Minibinder design against a GIY-YIG domain-containing protein

Target sequence (Gammaproteobacteria, possibly a single domain of the protein): MANEVTYQLYIRLRRPCRIRAGRLPGHRLPAGWYVYTGSARRNLAARVERHLRRDKPRRWHIDWLLTRREARVVHVRLSARPECLENAAVGGRVLIPGFGASDCRAACGSHLRYLGTDRPTAVPEESLRRRHPGLRALHTALATGD

Starting binder sequence (79 residues): SIKAEAAIGYVKNDDQFVLMLDLGQEVTLPIPLRQFTMRQITDIGRQFLTEEQLQEVLGAIPEEVKREIEEAEKAAQQQ

Structure prediction before any mutation:
Amino acid sequence: MANEVTYQLYIRLRRPCRIRAGRLPGHRLPAGWYVYTGSARRNLAARVERHLRRDKPRRWHIDWLLTRREARVVHVRLSARPECLENAAVGGRVLIPGFGASDCRAACGSHLRYLGTDRPTAVPEESLRRRHPGLRALHTALATGD
Amino acid sequence: SIKAEAAIGYVKNDDQFVLMLDLGQEVTLPIPLRQFTMRQITDIGRQFLTEEQLQEVLGAIPEEVKREIEEAEKAAQQQ
């Protein structure tokens, strides 16, 4: 419990696409922003690295989305709070019931939430991300903000 | 394994001190320091960084922030 870290993938889907994750029925996903909520312990880095790769076997529901050319992880948020609590706090709409929720006892319905077409406030603007490539740029920009 | 770069900073818009990891491909992963224990910060950081990088970035955390994190951890344990 104390060692688990919740992570949230902010995913931009640049065009609509249809996916059929695992044994779930097929669903058409509109373009826009999605949040996937998961958790990890000692394997956080390996898990995140895998989510950022497109060339991988599909084992988890999220793999069917992230192997699509239309989808890209843009930002990763971490939290010490429990996975289901953070997932519920996202809001948005559930488009694929049961997605990533096989172990969820909080009746979350889905750990993939659709936020619409507007950039979520949690995702930095692209110009800000371009100003912070690598270590040197990162420490300078964080000190000033804006 | 992922090869990240790291820095400590203050994100004004979020009003948080963070250990910011740069994962490449314009993807960043902030670790908000006040939301974790020092052990959690260290354990997460070790997954992405070499030991040398980790010690350097942990040493860059302001002492007031470290103290605040440790005091919050002690308060939580006394319940």
């Amino acid at each position: 419990m104390a060692n688990e870290v919740t992570y949230q993938l902010y995913i931009r889907l640049r065009r609509p696409c249809r996916i059929r994750a695992g044994r779930l029925p097929g669903h058409r996903l509109p373009a826009g922003w999605y949040v996937y909520t998961g958790s990890a312990r000692r394997n956080l880095a390996a898990r995140v690295e895998r989510h950022l790769r497109r060339d991988k076997p599909r084992r988890w529901h999220i793999d069917w989305l992230l192997t699509r050319r239309e989808a890209r992880v843009v930002h990763v948020r971490l939290s010490a709070r429990p996975e289901c609590l953070e997932n519920a706090a996202v809001g948005g709409r559930v488009l694929i019931p049961g997605f990533g929720a096989s172990d969820c006892r909080a009746a979350c319905g889905s750990h993939l939430r659709y936020l619409g077409t507007d950039r979520p406030t949690a995702v930095p603007e692209e110009s800000l991300r371009r100003r912070h490539p690598g270590l040197r740029a990162l420490h300078t920009a964080l000190a000033t903000g804006d | 394994s992922i090869k990240a770069e790291a820095a400590i900073g203050y994100v004004k818009n979020d009003d948080q001190f963070v250990l910011m990891l740069d994962l490449g491909q314009e993807v960043t992963l902030p670790i908000p320091l006040r939301q974790f224990t020092m052990r959690q910060i260290t354990d997460i950081g070790r997954q992405f960084l070499t030991e040398e990088q980790l010690q350097e970035v942990l040493g860059a955390i302001p002492e007031e922030v470290k103290r605040e994190i440790e005091e919050a951890e002690k308060a939580a344990q006394q319940q």

The site combines a target strand, from Val73 to Ser79, with a helical face bearing Leu44, Ala45, Glu49 and Leu52. The starting binder lays its third strand along the target strand and rests its first helix against target Leu44 and Ala45. All structures and binding effects here come from computation, and none is an experimental finding. Each variant is built on, and compared with, the best design so far, called the incumbent.

1. Y10F removes the hydroxyl from binder Tyr10, a first-strand residue that grazes target Leu142. The mutation appears to impair predicted binding severely. Phe10 grazes target Leu135 instead, the binder shifts, and its Thr28 loses a backbone hydrogen bond to target Val76. The tyrosine's faint contact does not explain so large an effect.

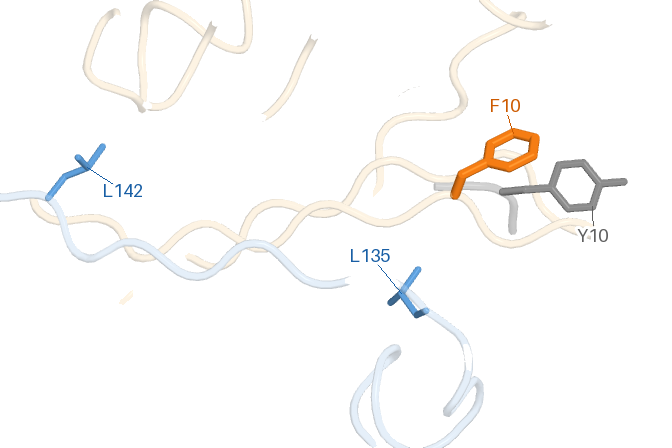
Y10F near target Leu135 and Leu142, with the old side chain in gray, the new one in orange and target residues in blue. Only one of the repeated predictions is pictured each time, with dashes for its possible hydrogen bonds; only those that persist from model to model count as bonds in the text.

2. Q40A shortens Gln40, which sits in the binder's first helix and just reaches target Ala80. Summary for Q40A: a neutral change in the prediction, so the incumbent stays. Ala40 has no lasting target contact, suggesting that the glutamine contributes little.

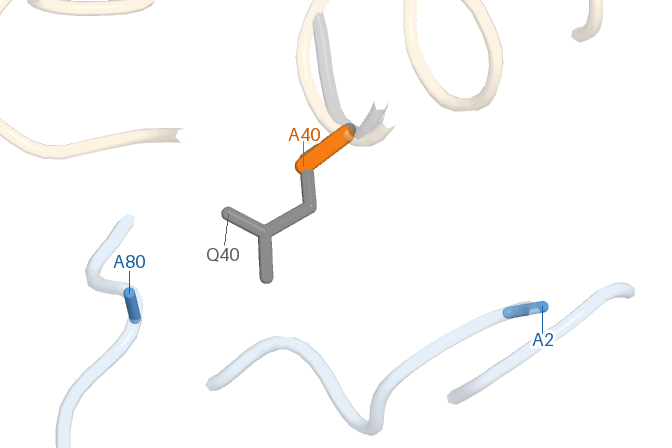
Q40A with target Ala2 and Ala80.

3. D22I replaces Asp22, an acid on the binder's second strand that brushes target His132, with a branched hydrophobic residue. Predicted affinity goes up, and this variant becomes the incumbent. Ile22 packs against target Leu138, and binder Thr28 gains a backbone hydrogen bond to target Val74. Isoleucine probably suits both the strand and its nonpolar neighbor better than aspartate does.

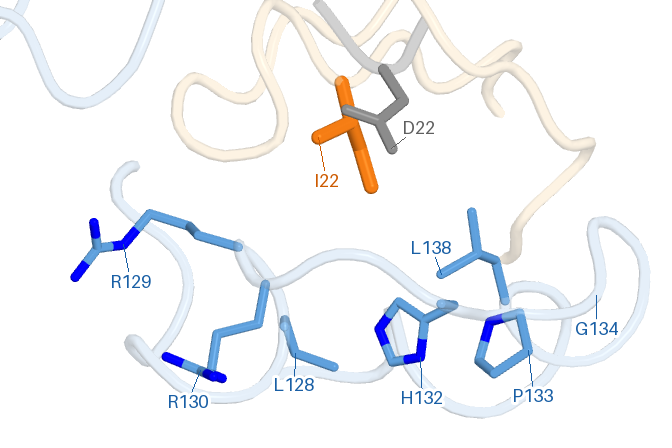
D22I among target residues including His132 and Leu138.

4. E5R reverses the charge of Glu5, on the binder's first strand and in light contact with target Leu135. It appears to impair modelled binding and is dropped. Arg5 lies close to target Arg129, the pose moves, and the new bond between binder Thr28 and target Val74 is lost. Repulsion from this arginine-rich stretch of the target is a likely cause.

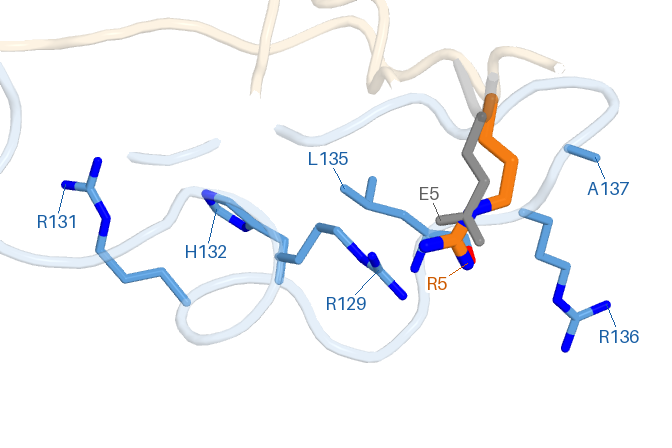
E5R with target Arg129, Arg131, Leu135 and Arg136.

5. F36Y adds a hydroxyl to binder Phe36, a loop residue packed against target Val5, Leu78, Ser79 and Ala80. Summary for F36Y: a predicted setback. Tyr36 keeps only glancing contact with target Leu78 and Ser79, and binder Ile44 leaves target Leu44. This largely nonpolar pocket seems to accommodate the hydroxyl poorly.

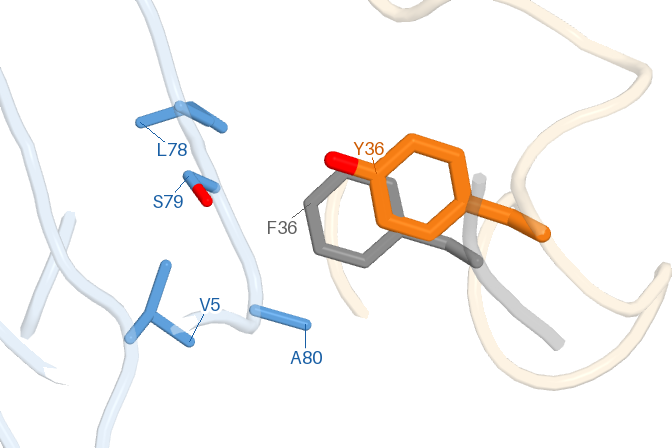
F36Y with target Val5, Leu78, Ser79 and Ala80.

6. Q47L changes Gln47, in the binder's first helix, which hydrogen-bonds to the backbone of target Leu44 and Ala45 and also packs against Leu44. Predicted affinity goes sharply down. Leu47 retains the packing but cannot make the hydrogen bonds, and the pose shifts. The amide probably anchors the helix in a way that hydrophobic contact cannot replace.

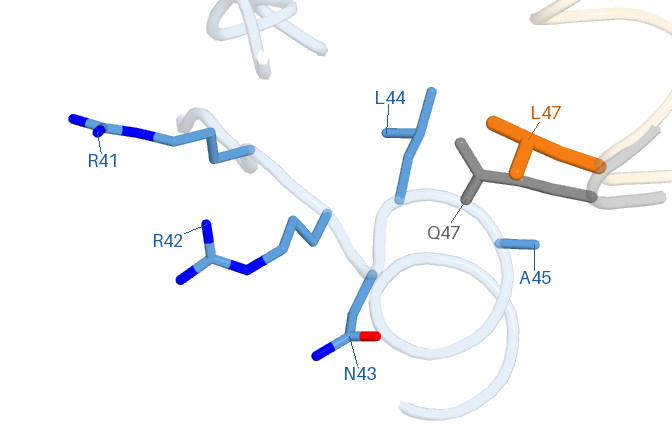
Q47L with target Asn43, Leu44 and Ala45.

7. I44F enlarges binder Ile44, which reaches from the first helix to target Val5, Leu44 and Leu78. The mutation appears to impair computed binding heavily. No reliable pose emerges, so there are no new contacts to interpret. The ring may be too bulky for the space that isoleucine fills.

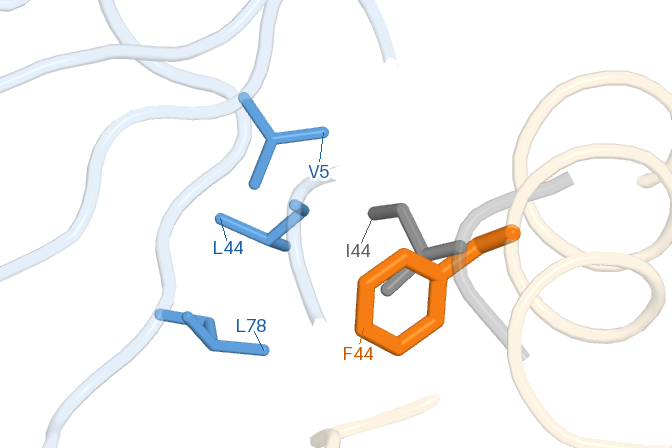
I44F with target Val5, Leu44 and Leu78.

8. F17W puts a larger aromatic ring at Phe17, on the binder's second strand, which has no persistent contact with the target. Summary for F17W: no real predicted change, and the incumbent stands. Trp17 likewise stays clear of the target, and the position seems to have room for it.

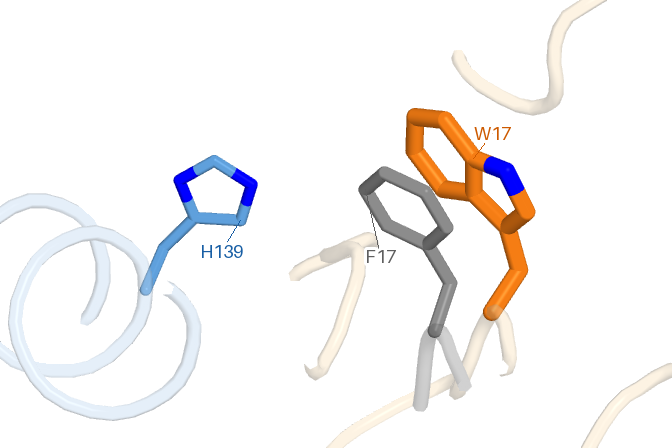
F17W with target His139.

9. F17N gives the same non-contacting phenylalanine a small polar side chain. Predicted affinity falls steeply, and the binder cannot be placed with confidence. Since tryptophan is tolerated and asparagine is not, a large hydrophobic residue here probably supports the binder's own fold.

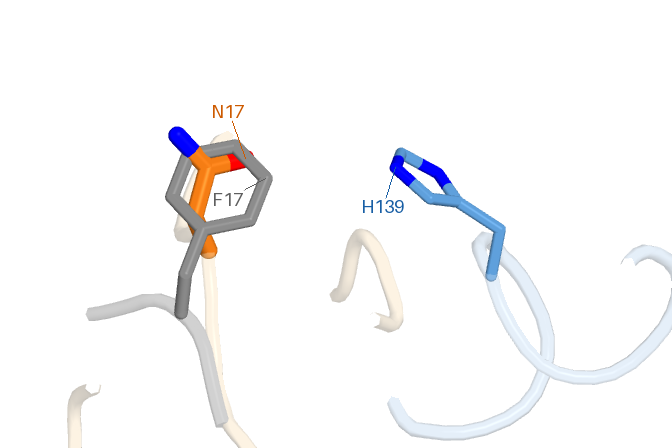
F17N overlaid on the incumbent's pose, with target His139.

10. A7I adds bulk at Ala7, where the binder's first strand packs against target Leu135 and Leu138. It appears to impair predicted binding greatly. Ile7 meets target Arg129, Leu135 and Ala137 in a shifted pose. The binder's N-terminus gains backbone bonds to target Thr140 and Leu142, but its Thr28 loses those to target Val74 and His75. The larger side chain likely pushes the binder out of its original fit.

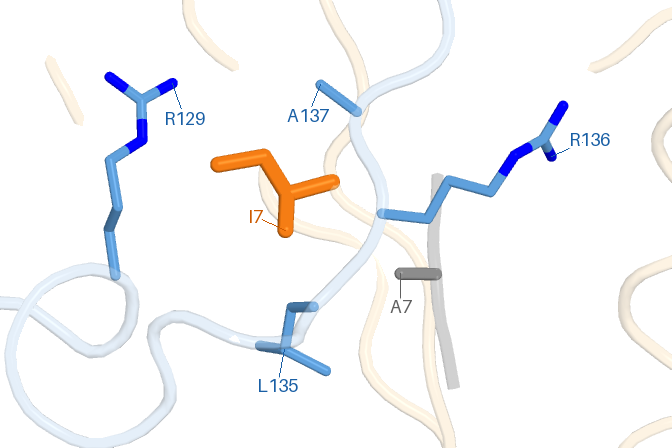
A7I with target Arg129, Leu135 and Ala137, the old binder overlaid on the new pose.

11. R39W swaps Arg39, in the binder's first helix and without stable target contact, for tryptophan. Summary for R39W: neutral in the model, and not carried forward. Trp39 only skims target Met1 and Asn3, apparently finding no pocket in which to bury its ring.

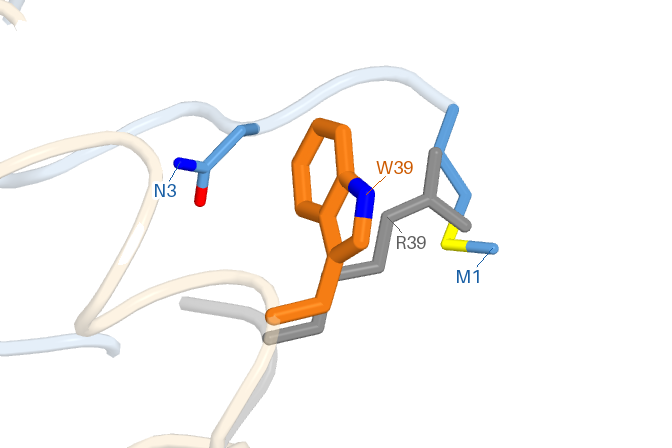
R39W with target Met1 and Asn3.

12. I31Q introduces a polar amide at Ile31, on the binder's third strand and just within reach of target Leu78. Predicted affinity drops a long way, with no dependable pose. The slight original contact does not account for this, though the isoleucine may help hold the strand against the binder's core.

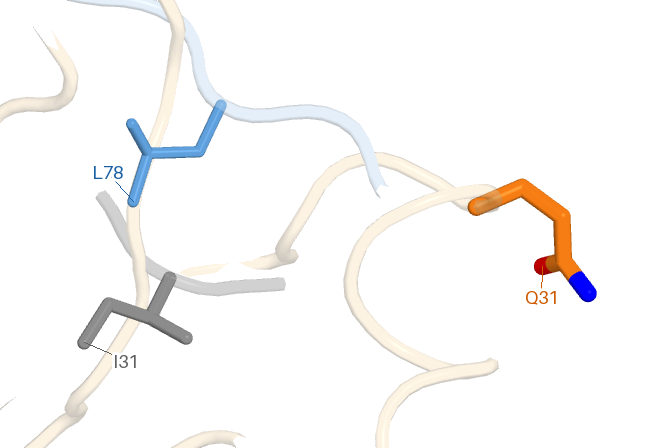
I31Q overlaid on the incumbent's pose, with target Leu78.

13. Q25R places a positive charge at binder Gln25, a loop residue that brushes target Arg129. It appears to have essentially no effect on predicted binding, and the incumbent remains. Arg25 makes the same faint contact. A flexible loop may let it avoid the repulsion suspected at position 5.

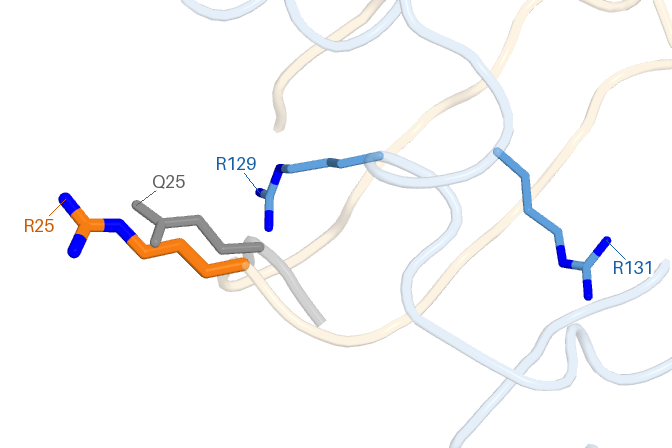
Q25R with target Arg129 and Arg131.

14. L29N makes binder Leu29 polar where the third strand packs against target Val76 and Leu78. Summary for L29N: a major predicted setback. The binder adopts a different pose, with Asn29 against target Arg77 and hydrogen-bonded to the backbone of target Leu78. That bond presumably cannot make up for the lost hydrophobic packing.

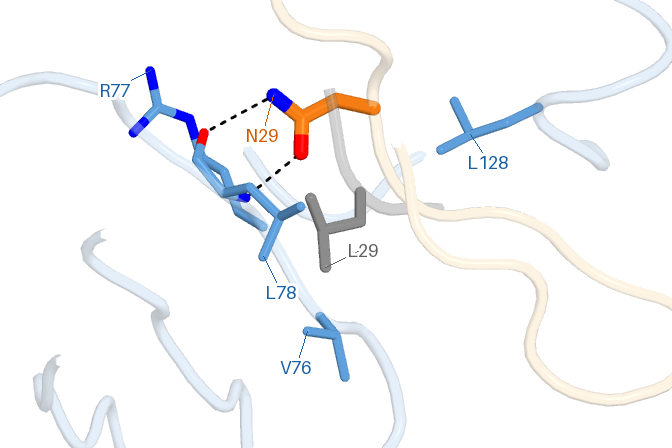
L29N with target Val76, Arg77 and Leu78.

15. L29I tries an isomer of the same leucine, again facing target Val76 and Leu78. Predicted affinity is about level, so leucine stays. Ile29 keeps both contacts, although a few others lapse, including binder Leu23 with target Leu52. Together, the two variants suggest that hydrophobicity matters more here than exact branching.

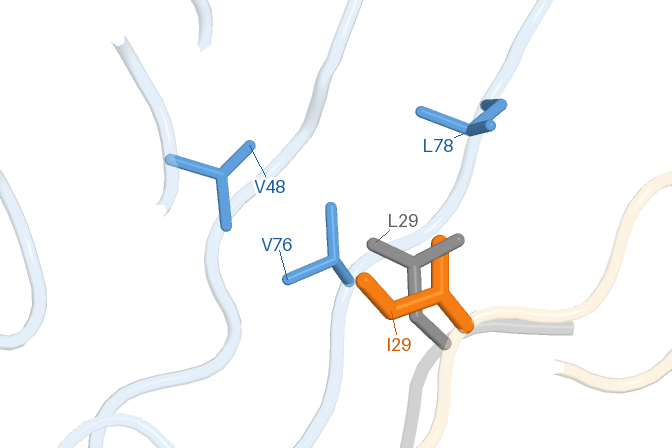
L29I with target Val48, Val76 and Leu78.

16. E26H removes the negative charge of binder Glu26, a third-strand residue that in the incumbent only grazes target Val74 and Arg129. It appears to leave modelled binding unchanged and is not kept. His26 grazes the same pair, while binder Val27 slips off target His75. The acid seems dispensable despite the arginines nearby.

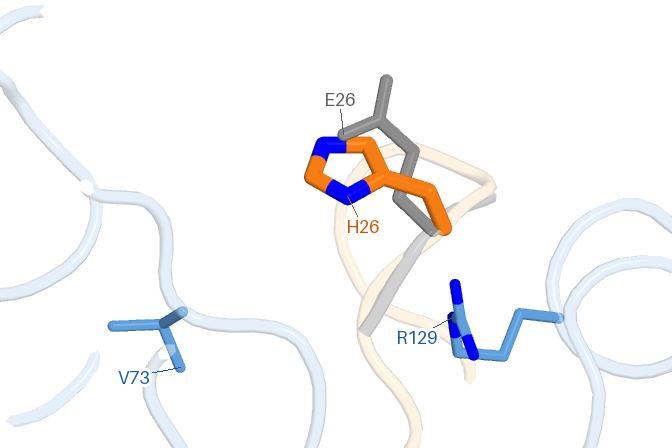
E26H with target Val73 and Arg129.

17. P30E replaces Pro30, which lies in the binder's third strand and packs against target His75. Summary for P30E: a predicted improvement, and the new incumbent. The pose shifts, and Glu30 forms backbone hydrogen bonds with target Val76 and Leu78. Binder Leu29 gains packing on target Val48, as do binder Ile31 and Pro32 on target Leu78. Proline lacks a backbone NH, so its removal probably lets the strand pairing extend. Whether the glutamate's charge also helps is untested.

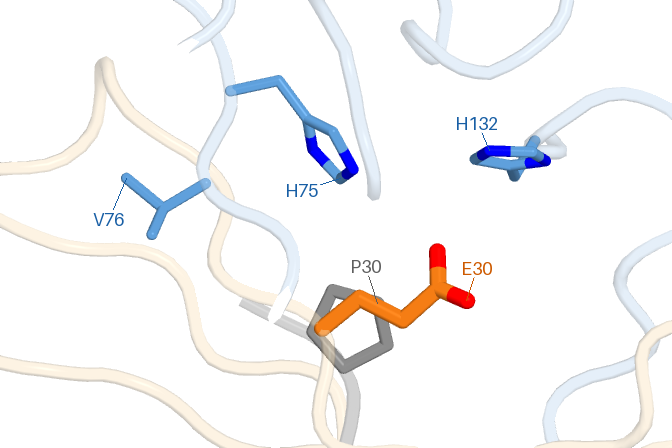
P30E with target His75, Val76 and His132.

18. L19I changes the branching of Leu19, on the binder's second strand and with no regular target contact. Predicted affinity is flat, and the incumbent holds. Ile19 also stays off the target. The pose moves, with binder Gln35 reaching target Ser79 and binder Ile31 leaving target Leu78, and the gains and losses seem to balance.

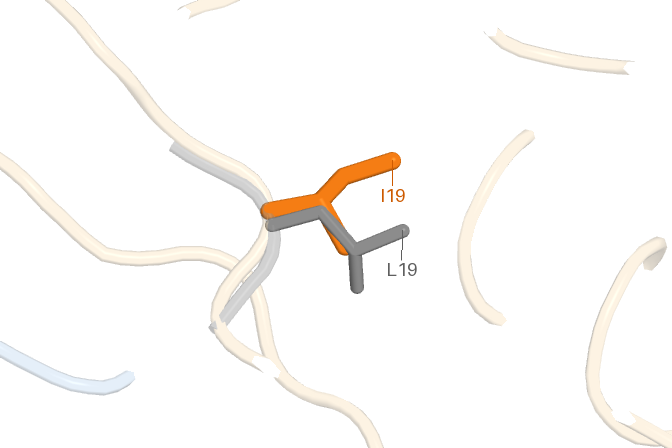
L19I, with no target residue near enough to draw.

19. Q40E puts an acid at binder Gln40, which now brushes target Met1. The mutation appears to have little effect on predicted binding and is not adopted. Glu40 brushes target Asn3 instead. As with alanine, the result points to a peripheral, tolerant position.

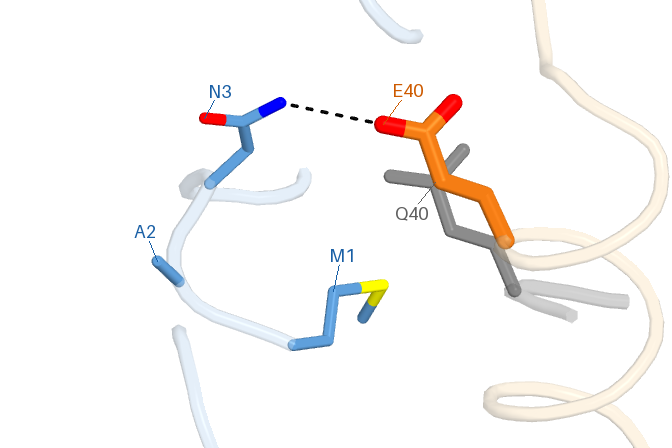
Q40E with target Met1, Ala2 and Asn3.

The best design carries D22I and P30E. It is predicted to bind far better than the starting design, and its interface is modelled with confidence.

Final binder sequence: SIKAEAAIGYVKNDDQFVLMLILGQEVTLEIPLRQFTMRQITDIGRQFLTEEQLQEVLGAIPEEVKREIEEAEKAAQQQ

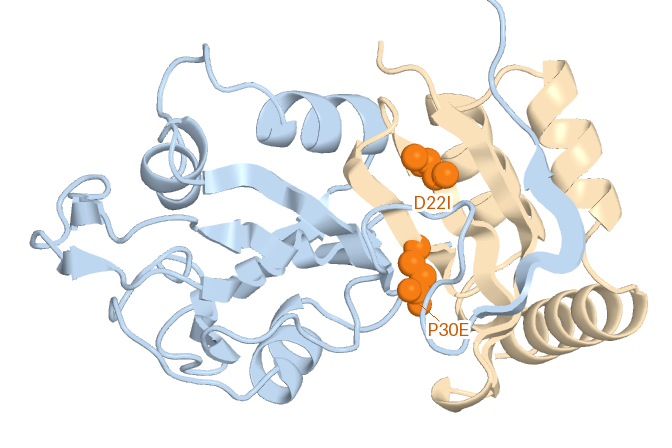
The final complex, with the target in pale blue, the binder in pale orange and the mutated side chains as orange spheres.

Against this target, the predictions favor an uninterrupted binder strand paired with target Val74 through Leu78. Binder Thr28 and Glu30 supply the backbone hydrogen bonds, and position 30 does better without proline. Around that strand they favor well-fitted hydrophobic side chains: leucine or isoleucine at binder position 29, isoleucine at 31 and 44, and phenylalanine at 36, all converging on target Leu78. Binder Gln47 adds a polar anchor to the backbone of target Leu44 and Ala45.

Elsewhere on the binder, the predictions prefer isoleucine to aspartate at 22, although its contact with target Leu138 is not among the final design's main ones. They also favor keeping tyrosine at 10 and a large aromatic at 17, while positions 19, 25, 26, 39 and 40 tolerate the mutations tried. They disfavor extra bulk at 7 or 44, polar replacements at 17, 29 or 31, a hydroxyl at 36, loss of the amide at 47, and a positive charge at 5 beside target Arg129.